The target is the KfrA N-terminal DNA-binding domain-containing protein from Methylobacteriaceae.

Target sequence: MRLNPDLRTKQPESRAMTTVATASRYARRLVEVEARTTGQPVKEVAKHVAARLRQPYGSIWGLLFRAPKTVSAELLVALQEAVERQVRLEIQALENELLAVRLGALRRDDRALEEIEAGIAGLKARLAASQEVAR

Starting nanobody, numbered sequentially along the chain: QVQLQESGGGLVQAGGSLRLSCAASGTTYRFYGSGWYRQAPGKQREWVAGITFDGEAYYADFVKGRFTISRDNAKNTVFLQMNSLKPEDTAVYYCNRRRIISKDGVEPWGKGTQVTVSS

Co-folded model of the target and the binder:
């Protein structure tokens, strides 16, 4: 059974909106995590993220607070790679903290240990989902 | 459960230096983000410097080049080295810490440490 050919005209528009939504989600993730952990204002973090990605500040700001119609492939790839790098560092830090608890270097109760383990699992799931989008 | 105490403030002449410390006690963590803030009388608390959990440092434009944030994990202490101090740097300075996995929560502020820079 074939669908009406006229329905094909919406695929490019729907793909563009999904791509922009993905880029916005990545930019928000990068900015929100760094702002949370350093206490920086969001505006300062957006500047640092843009510089790190070699992208204009306005491009990052737009993804955070505007609704751009498109996003360049170069920006999307840079954002995805940055998110993956950030998540891998977070996993490594949590695994190192877990090891320190197990070796007795940090005193933690069982609830704190469960929180660390759940955090690692959640971050690994996020990494897997990000890699699916890159395909 | 983390208790933070700022120290190292004092009176100093313009052009001088101070090293602020933010010591943690109680239940502590090895991997955290941290920041320094300041508040002058009648003004809002403003961000000064921050350091990520993986050690990357960032600075507000007004202090870049004069201040250095650093961390000594063995001492559970974050430092702010403040050089070339100006009278406009006079304020109470506060620190904080944030875990990677913490939910958004109340950021506890300590008593701070007074920095006074005279002309």
């Amino acid at each position: 059974m074939r669908l009406n050919p006229d329905l094909r005209t919406k695929q490019p528009e729907s793909r563009a909106m999904t791509t922009v939504a993905t880029a916005s989600r990545y930019a928000r993730r990068l900015v929100e995590v760094e702002a949370r952990t350093t206490g920086q204002p969001v505006k300062e973090v957006a500047k640092h993220v843009a510089a790190r990605l070699r992208q204009p500040y306005g491009s990052i700001w737009g993804l955070l607070f505007r609704a751009p119609k498109t996003v360049s492939a170069e920006l999307l790839v840079a954002l995805q790679e940055a998110v993956e790098r950030q998540v891998r560092l977070e996993i490594q830090a949590l695994e190192n903290e877990l090891l320190a608890v197990r070796l007795g270097a940090l005193r933690r109760d069982d609830r704190a240990l469960e929180e660390i383990e759940a955090g690692i699992a959640g971050l690994k799931a996020r990494l897997a989902a990000s890699q699916e989008v890159a395909r | 459960q983390v208790q933070l105490q700022e120290s190292g403030g004092g009176l100093v002449q313009a052009g001088g230096s101070l090293r602020l410390s933010c010591a943690a006690s109680g239940t502590t963590y090895r991997f955290y983000g941290s920041g320094w803030y300041r508040q002058a009388p009648g003004k809002q608390r403003e961000w000064v410097a921050g350091i990520t959990f993986d050690g990357e440092a960032y600075y507000a434009d007004f202090v870049k080049g004069r201040f250095t944030i650093s961390r000594d994990n063995a001492k559970n202490t974050v430092f702010l080295q403040m050089n070339s101090l100006k009278p406009e740097d006079t304020a109470v300075y506060y620190c904080n810490r944030r875990r990677i996995i913490s939910k958004d929560g109340v950021e506890p502020w300590g008593k701070g440490t007074q920095v006074t820079v005279s002309s």

All structures, and all reported effects on binding, came from computation rather than experiment.

## Variant 1: Arg30Glu

With Arg30Glu, the binder was predicted to bind more weakly than the starting design. The CDR1 arginine had rested against target Leu106, whereas the glutamate variant could not be placed reliably. A shorter, acidic side chain probably suited that hydrophobic contact less well.

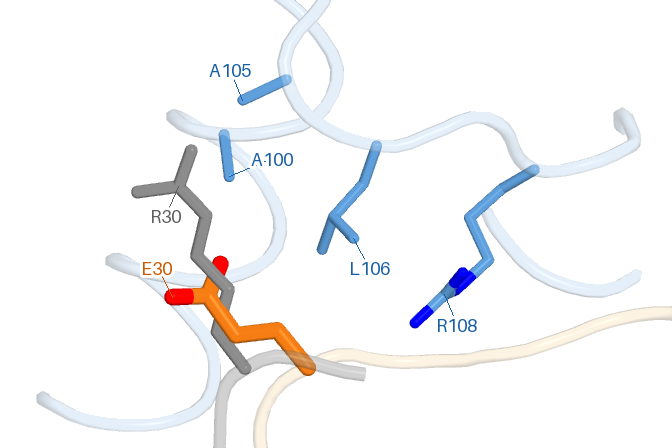
Arg30Glu near target Leu106 and Arg108, with the old side chain gray, the new one orange and target residues blue. Here and below, any dashes link polar atoms that lie close in one sampled model; a bond that most other predictions lack is treated as absent in the text.

## Variant 2: Gly33His

The calculation for Gly33His gave weaker binding. This CDR1 glycine had only grazed target Thr37, and histidine left the binding geometry uncertain. There may have been too little room for a ring.

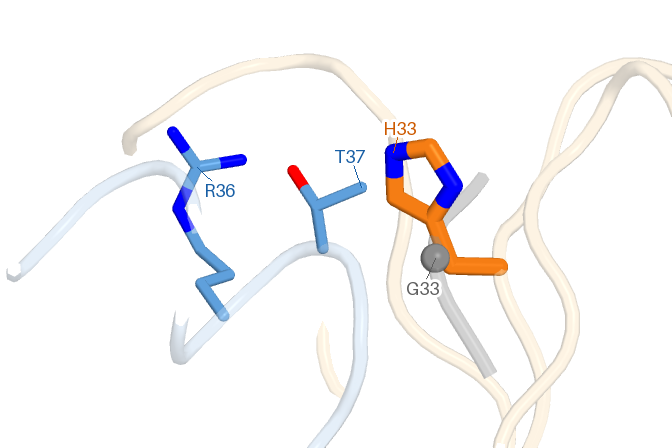
Gly33His near target Arg36 and Thr37.

## Variant 3: Arg98Glu

Taken alone, Arg98Glu was expected to loosen binding. The CDR3 arginine had lain against target Arg36, so an acid might have seemed the natural partner, yet no dependable arrangement emerged. The contacts did not explain why.

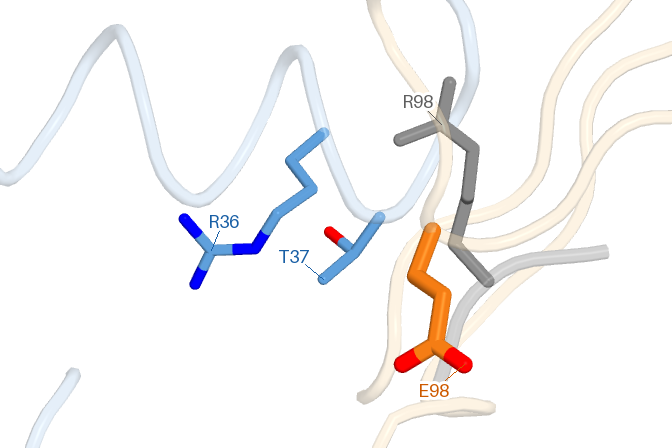
Arg98Glu beside target Arg36 and Thr37.

## Variant 4: Ile100Leu

Our calculations indicated that Ile100Leu was roughly neutral toward complex formation. In CDR3, isoleucine had touched target Glu90 and made a backbone hydrogen bond to target Arg36. Leucine lost the bond but added target Leu94, perhaps an even trade. The starting sequence remained the best design so far.

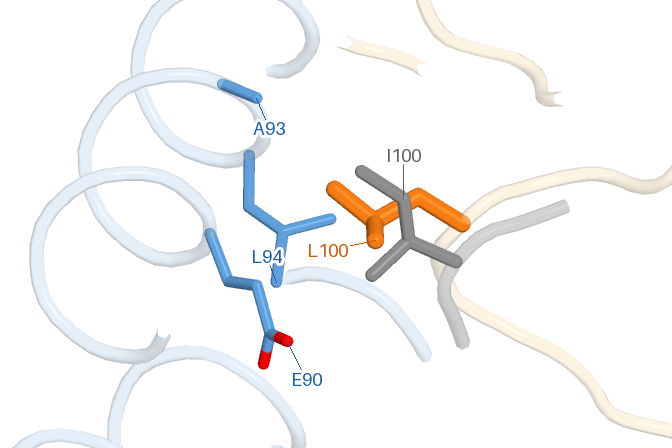
Ile100Leu with target Glu90, Ala93 and Leu94.

## Variant 5: Gly35Pro

Introducing Gly35Pro made the binder a far tighter partner in the prediction. Glycine, at the end of CDR1, had hardly reached target Thr38, while proline settled against both Thr38 and Gly39, where a target helix gives way to a loop. Binder Arg99 also gained a backbone hydrogen bond to target Arg36. The ring plausibly filled a small gap and stiffened the backbone. This became the best design so far.

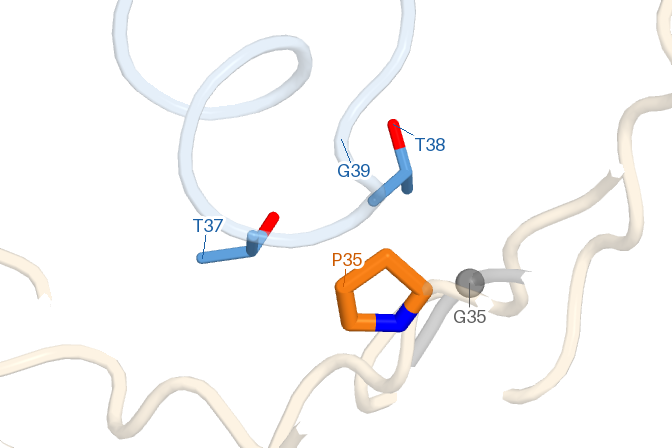
Gly35Pro with target Thr37, Thr38 and Gly39.

## Variant 6: Gly50Arg

After Gly50Arg, the modelled hold on the target was far looser than that of the best design so far. The CDR2 glycine had just brushed target Thr38, and the arginine variant found no trustworthy placement. So large a side chain probably crowded the end of that helix.

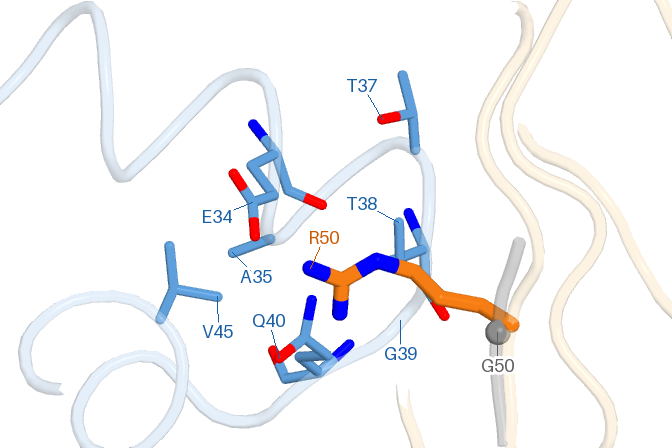
Gly50Arg laid onto the earlier design's pose, near target Glu34, Thr38 and Gln40.

## Variant 7: Ser34Glu

Evaluating Ser34Glu gave a weaker predicted binder. The CDR1 serine had been hydrogen-bonded to target Thr37, main chain to main chain, but glutamate made no lasting contact. Binder Tyr32 picked up Thr37, while binder Phe31 and Thr52 lost contacts. The larger side chain presumably prevented the close approach that a backbone bond needs.

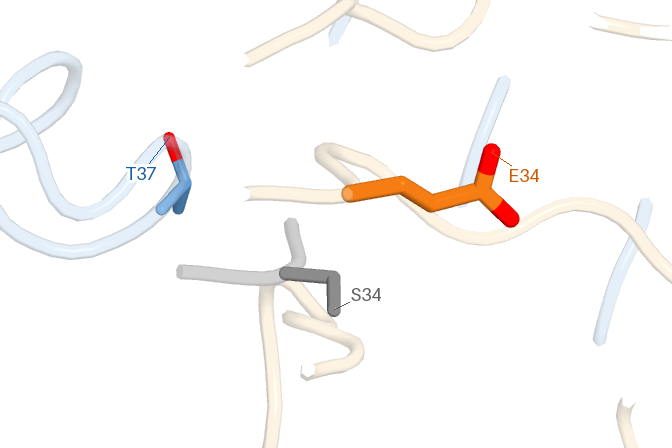
Ser34Glu beside target Thr37.

## Variant 8: Arg30Leu and Tyr58Arg

Computed binding was tighter for Arg30Leu with Tyr58Arg. Leu30 kept the contact with target Leu106 and added target Glu97. In CDR2, tyrosine had lain against target Glu34, Gln40 and His48 and hydrogen-bonded to target Arg52. Arginine instead formed a salt bridge with Glu34 and a hydrogen bond to Gln40, still touching His48, though it brought positive charge near Arg52.

Either the hydrophobic fit or the charge pairing could have been responsible, since neither mutation was tried alone. Both were carried into the new best design so far.

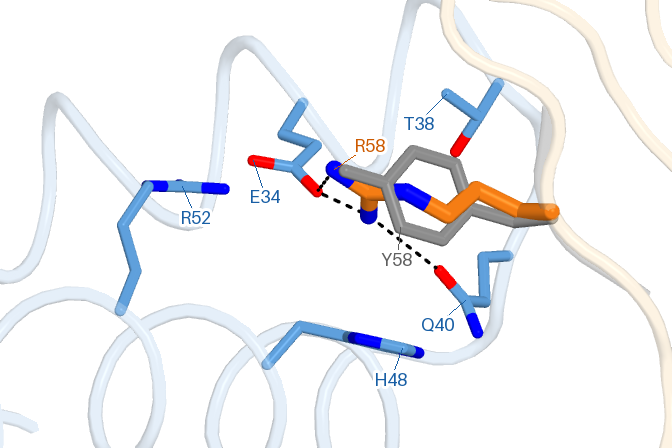
Tyr58Arg among target Glu34, Gln40, His48 and Arg52.

## Variant 9: Thr28Lys and Ile100Thr

Taken together, Thr28Lys and Ile100Thr were expected to bind less tightly than the best design so far. In CDR1, Thr28 had made a backbone hydrogen bond to target Arg108, while lysine merely skimmed target Leu106. Thr100 kept target Arg36 and Glu90 but exchanged Leu94 for Val33 and Thr37. Either loss might have outweighed a new salt bridge from binder Arg99 to target Glu97.

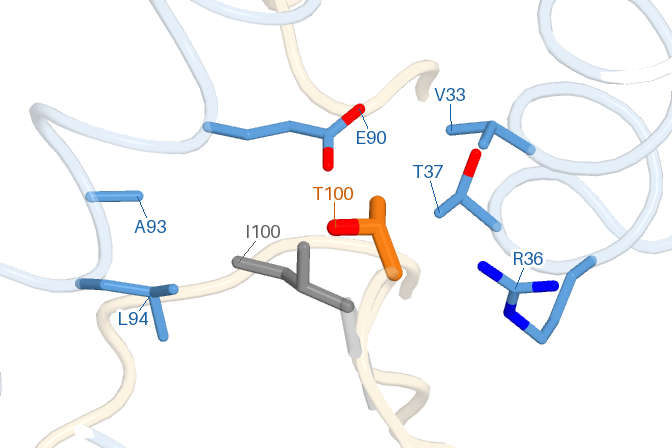
Ile100Thr among target Val33, Arg36, Thr37, Glu90 and Leu94.

## Variant 10: Phe31Val

The calculations indicated that Phe31Val favored complex formation. The CDR1 phenylalanine had touched target Ala93 and Asn96. Valine sat against Ala93, Leu94 and Glu97 on the same helix, and binder Leu30 gained a backbone hydrogen bond to Glu97. The compact side chain seemed to let the loop nestle closer, and this became the best design so far.

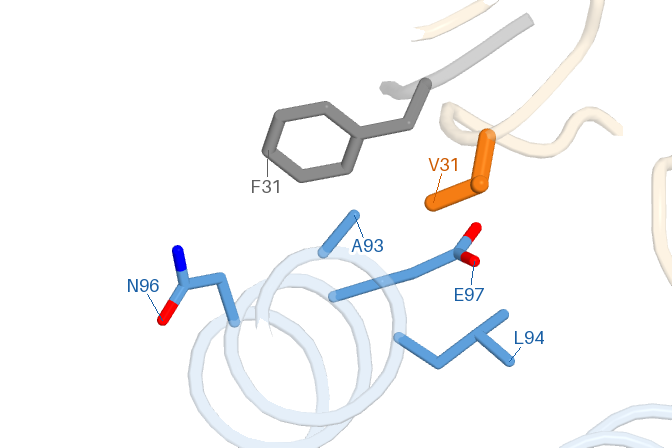
Phe31Val against target Ala93, Leu94, Asn96 and Glu97.

## Variant 11: Ser34Arg and Pro35Ala

Engineering in Ser34Arg and Pro35Ala produced a far looser predicted partner. Arg34 lost the main-chain bond to target Thr37, and alanine scarcely reached target Thr38, which proline had covered. Earlier in CDR1, binder residues shifted from target Glu97, Leu106 and Arg108 toward Asp109, Ala112 and Ile116. The blame could not be divided, although both mutations echoed earlier results at these positions.

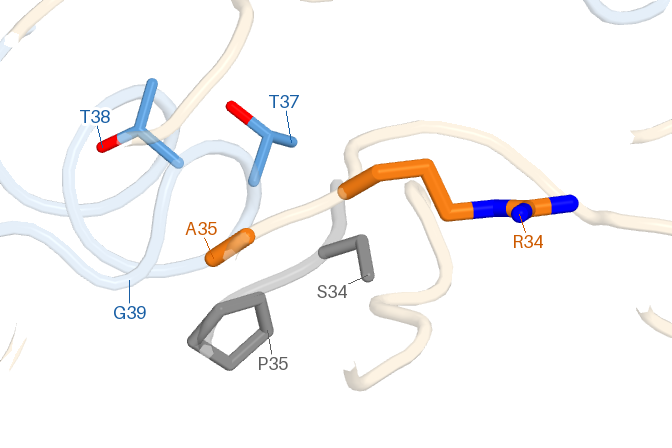
Ser34Arg and Pro35Ala near target Thr37, Thr38 and Gly39.

## Variant 12: Phe53Asn

After Phe53Asn, the binder was modelled as holding on far more loosely. The CDR2 ring had spanned target Leu89, Glu90 and Ala93, whereas asparagine hydrogen-bonded to target Thr37. Several CDR1 contacts disappeared too. One polar bond was apparently a poor replacement for covering that partly hydrophobic helix face.

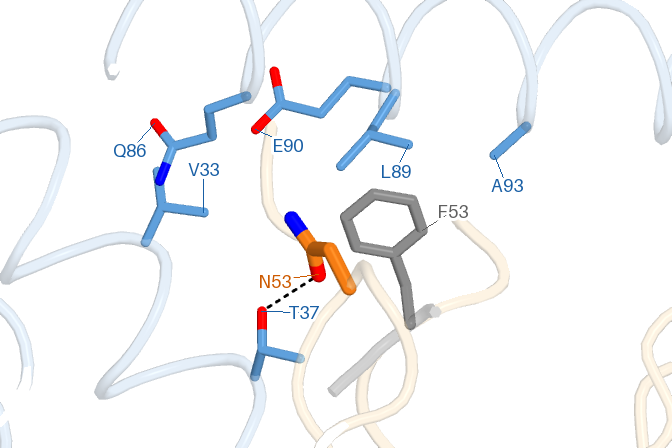
Phe53Asn with target Thr37, Leu89, Glu90 and Ala93.

## Variant 13: Arg98Glu in the current background

Evaluated again, Arg98Glu was predicted to bind far more weakly than the best design so far. Here arginine had hydrogen-bonded to the backbone of target Arg36 and leaned on Thr37. Glutamate touched Arg36 without forming a salt bridge, and binder Ser34 lost its bond to Thr37. The site seemed to need a donor for a backbone carbonyl, which a carboxylate cannot supply.

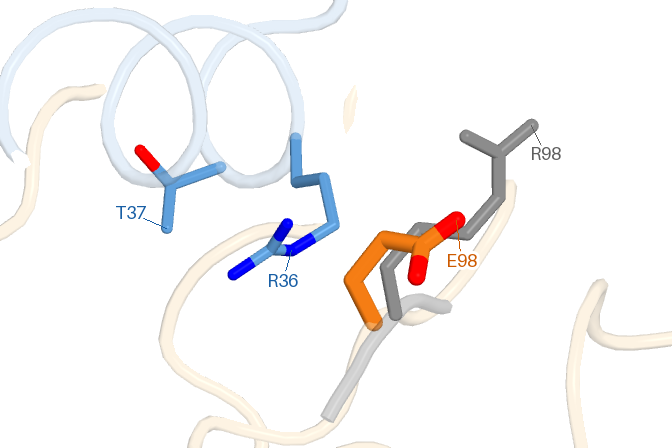
Arg98Glu next to target Arg36 and Thr37.

## Variant 14: Thr28Met and Ser102Asp

For Thr28Met with Ser102Asp, computed binding was much weaker. Methionine lost the backbone bond to target Arg108 and only grazed target Glu97. In CDR3, Asp102 gained a backbone hydrogen bond to target Arg36, which serine had hardly contacted. Binder Leu30 left target Leu106, and binder Val31 left target Ala93 and Leu94. Displacement of CDR1 was a plausible cause, but neither mutation was isolated.

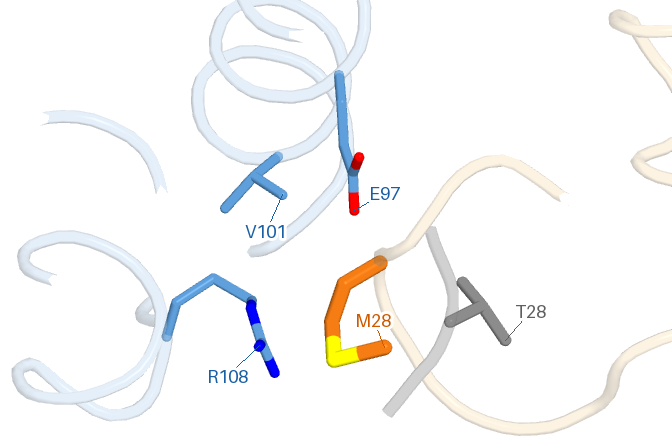
Thr28Met near target Glu97, Val101 and Arg108, with the old binder laid onto the new pose.

## Variant 15: Tyr29Ser

By itself, Tyr29Ser was expected to bind far less tightly. The CDR1 tyrosine had made only glancing contact with target Glu97 and Arg108, and serine gained a backbone hydrogen bond to Glu97. However, binder Thr28 lost target Arg108, and binder Leu30 came away from target Glu97 and Leu106. The ring may therefore have supported the loop's shape.

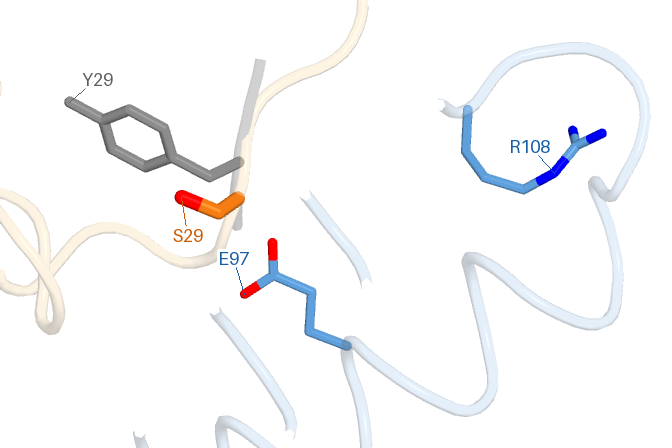
Tyr29Ser near target Glu97 and Arg108.

## Variant 16: Thr28Val and Arg98Asn

Our calculations indicated that Thr28Val with Arg98Asn strongly disfavored complex formation. Asparagine preserved the hydrogen bond to the backbone of target Arg36 but not the Thr37 contact. Valine, though shaped like threonine, lost the bond to target Arg108, and binder Leu30 and Val31 shed hydrophobic contacts. That hinted at a role for the threonine hydroxyl, though either mutation could have contributed.

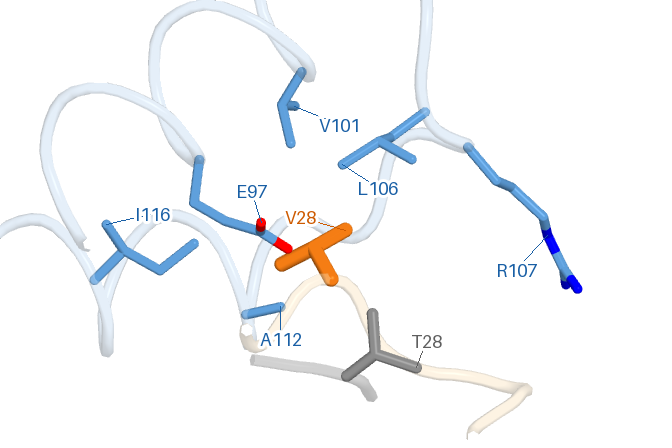
Thr28Val near target Glu97, Val101 and Leu106, with the old binder laid onto the new pose.

## Variant 17: Val31Leu

Introducing Val31Leu made a far looser partner in the model. Valine had fitted against target Ala93, Leu94 and Glu97, but leucine kept no consistent contact, and binder Thr28, Trp47 and Phe53 each lost one as well. Together with the phenylalanine result, this suggested a preference for a short, beta-branched side chain over hydrophobicity alone.

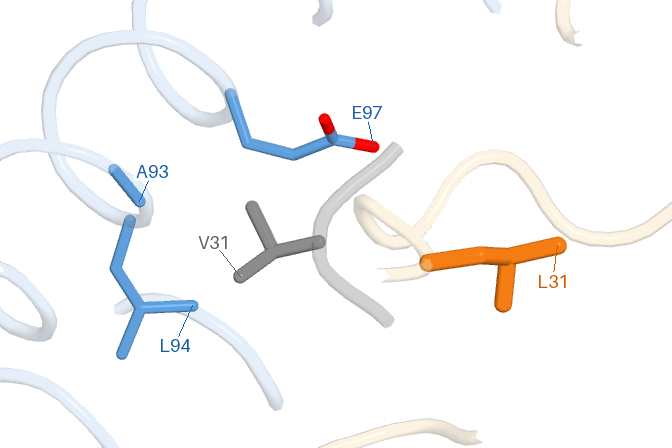
Val31Leu beside target Ala93, Leu94 and Glu97.

## What this target wants from a binder

The best design overall was variant 10, carrying Arg30Leu, Phe31Val, Gly35Pro and Tyr58Arg. It had a confidently modelled interface and was predicted to bind far more tightly than the starting nanobody.

Final sequence: QVQLQESGGGLVQAGGSLRLSCAASGTTYLVYGSPWYRQAPGKQREWVAGITFDGEARYADFVKGRFTISRDNAKNTVFLQMNSLKPEDTAVYYCNRRRIISKDGVEPWGKGTQVTVSS

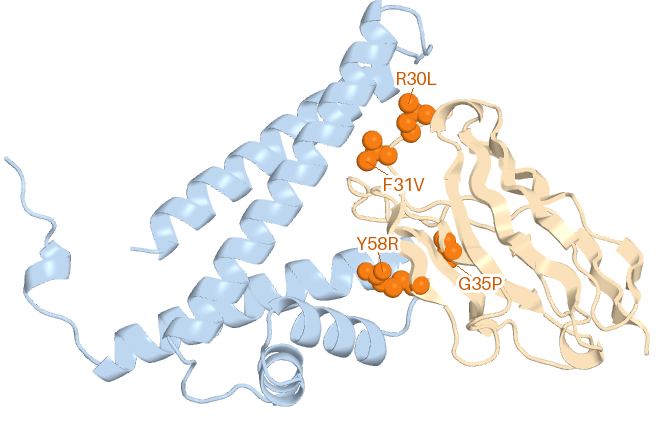
The final complex, with the target pale blue, the binder pale orange and the side chains that differ from the start as orange spheres.

Around target residues 36 to 41, the predictions favored a close fit: binder Pro35 against Thr38, a small Ser34 pairing with the backbone of Thr37, and Arg98 donating to the backbone of Arg36. Framework Trp47 covered the adjoining loop but was never varied.

Along target residues 89 to 97, they favored hydrophobic side chains of the proper size: valine at binder position 31, phenylalanine at 53, and isoleucine or leucine at 100. Binder Leu30 on target Leu106 and binder Arg58 paired with target Glu34 were supported only jointly.

The predictions also favored keeping binder Tyr29 and probably Thr28, which was only changed alongside other residues. They argued against acids at binder positions 30, 34 and 98, bulk at 31, 33, 34 and 50, and giving up the rings at 29 and 53 for small polar side chains.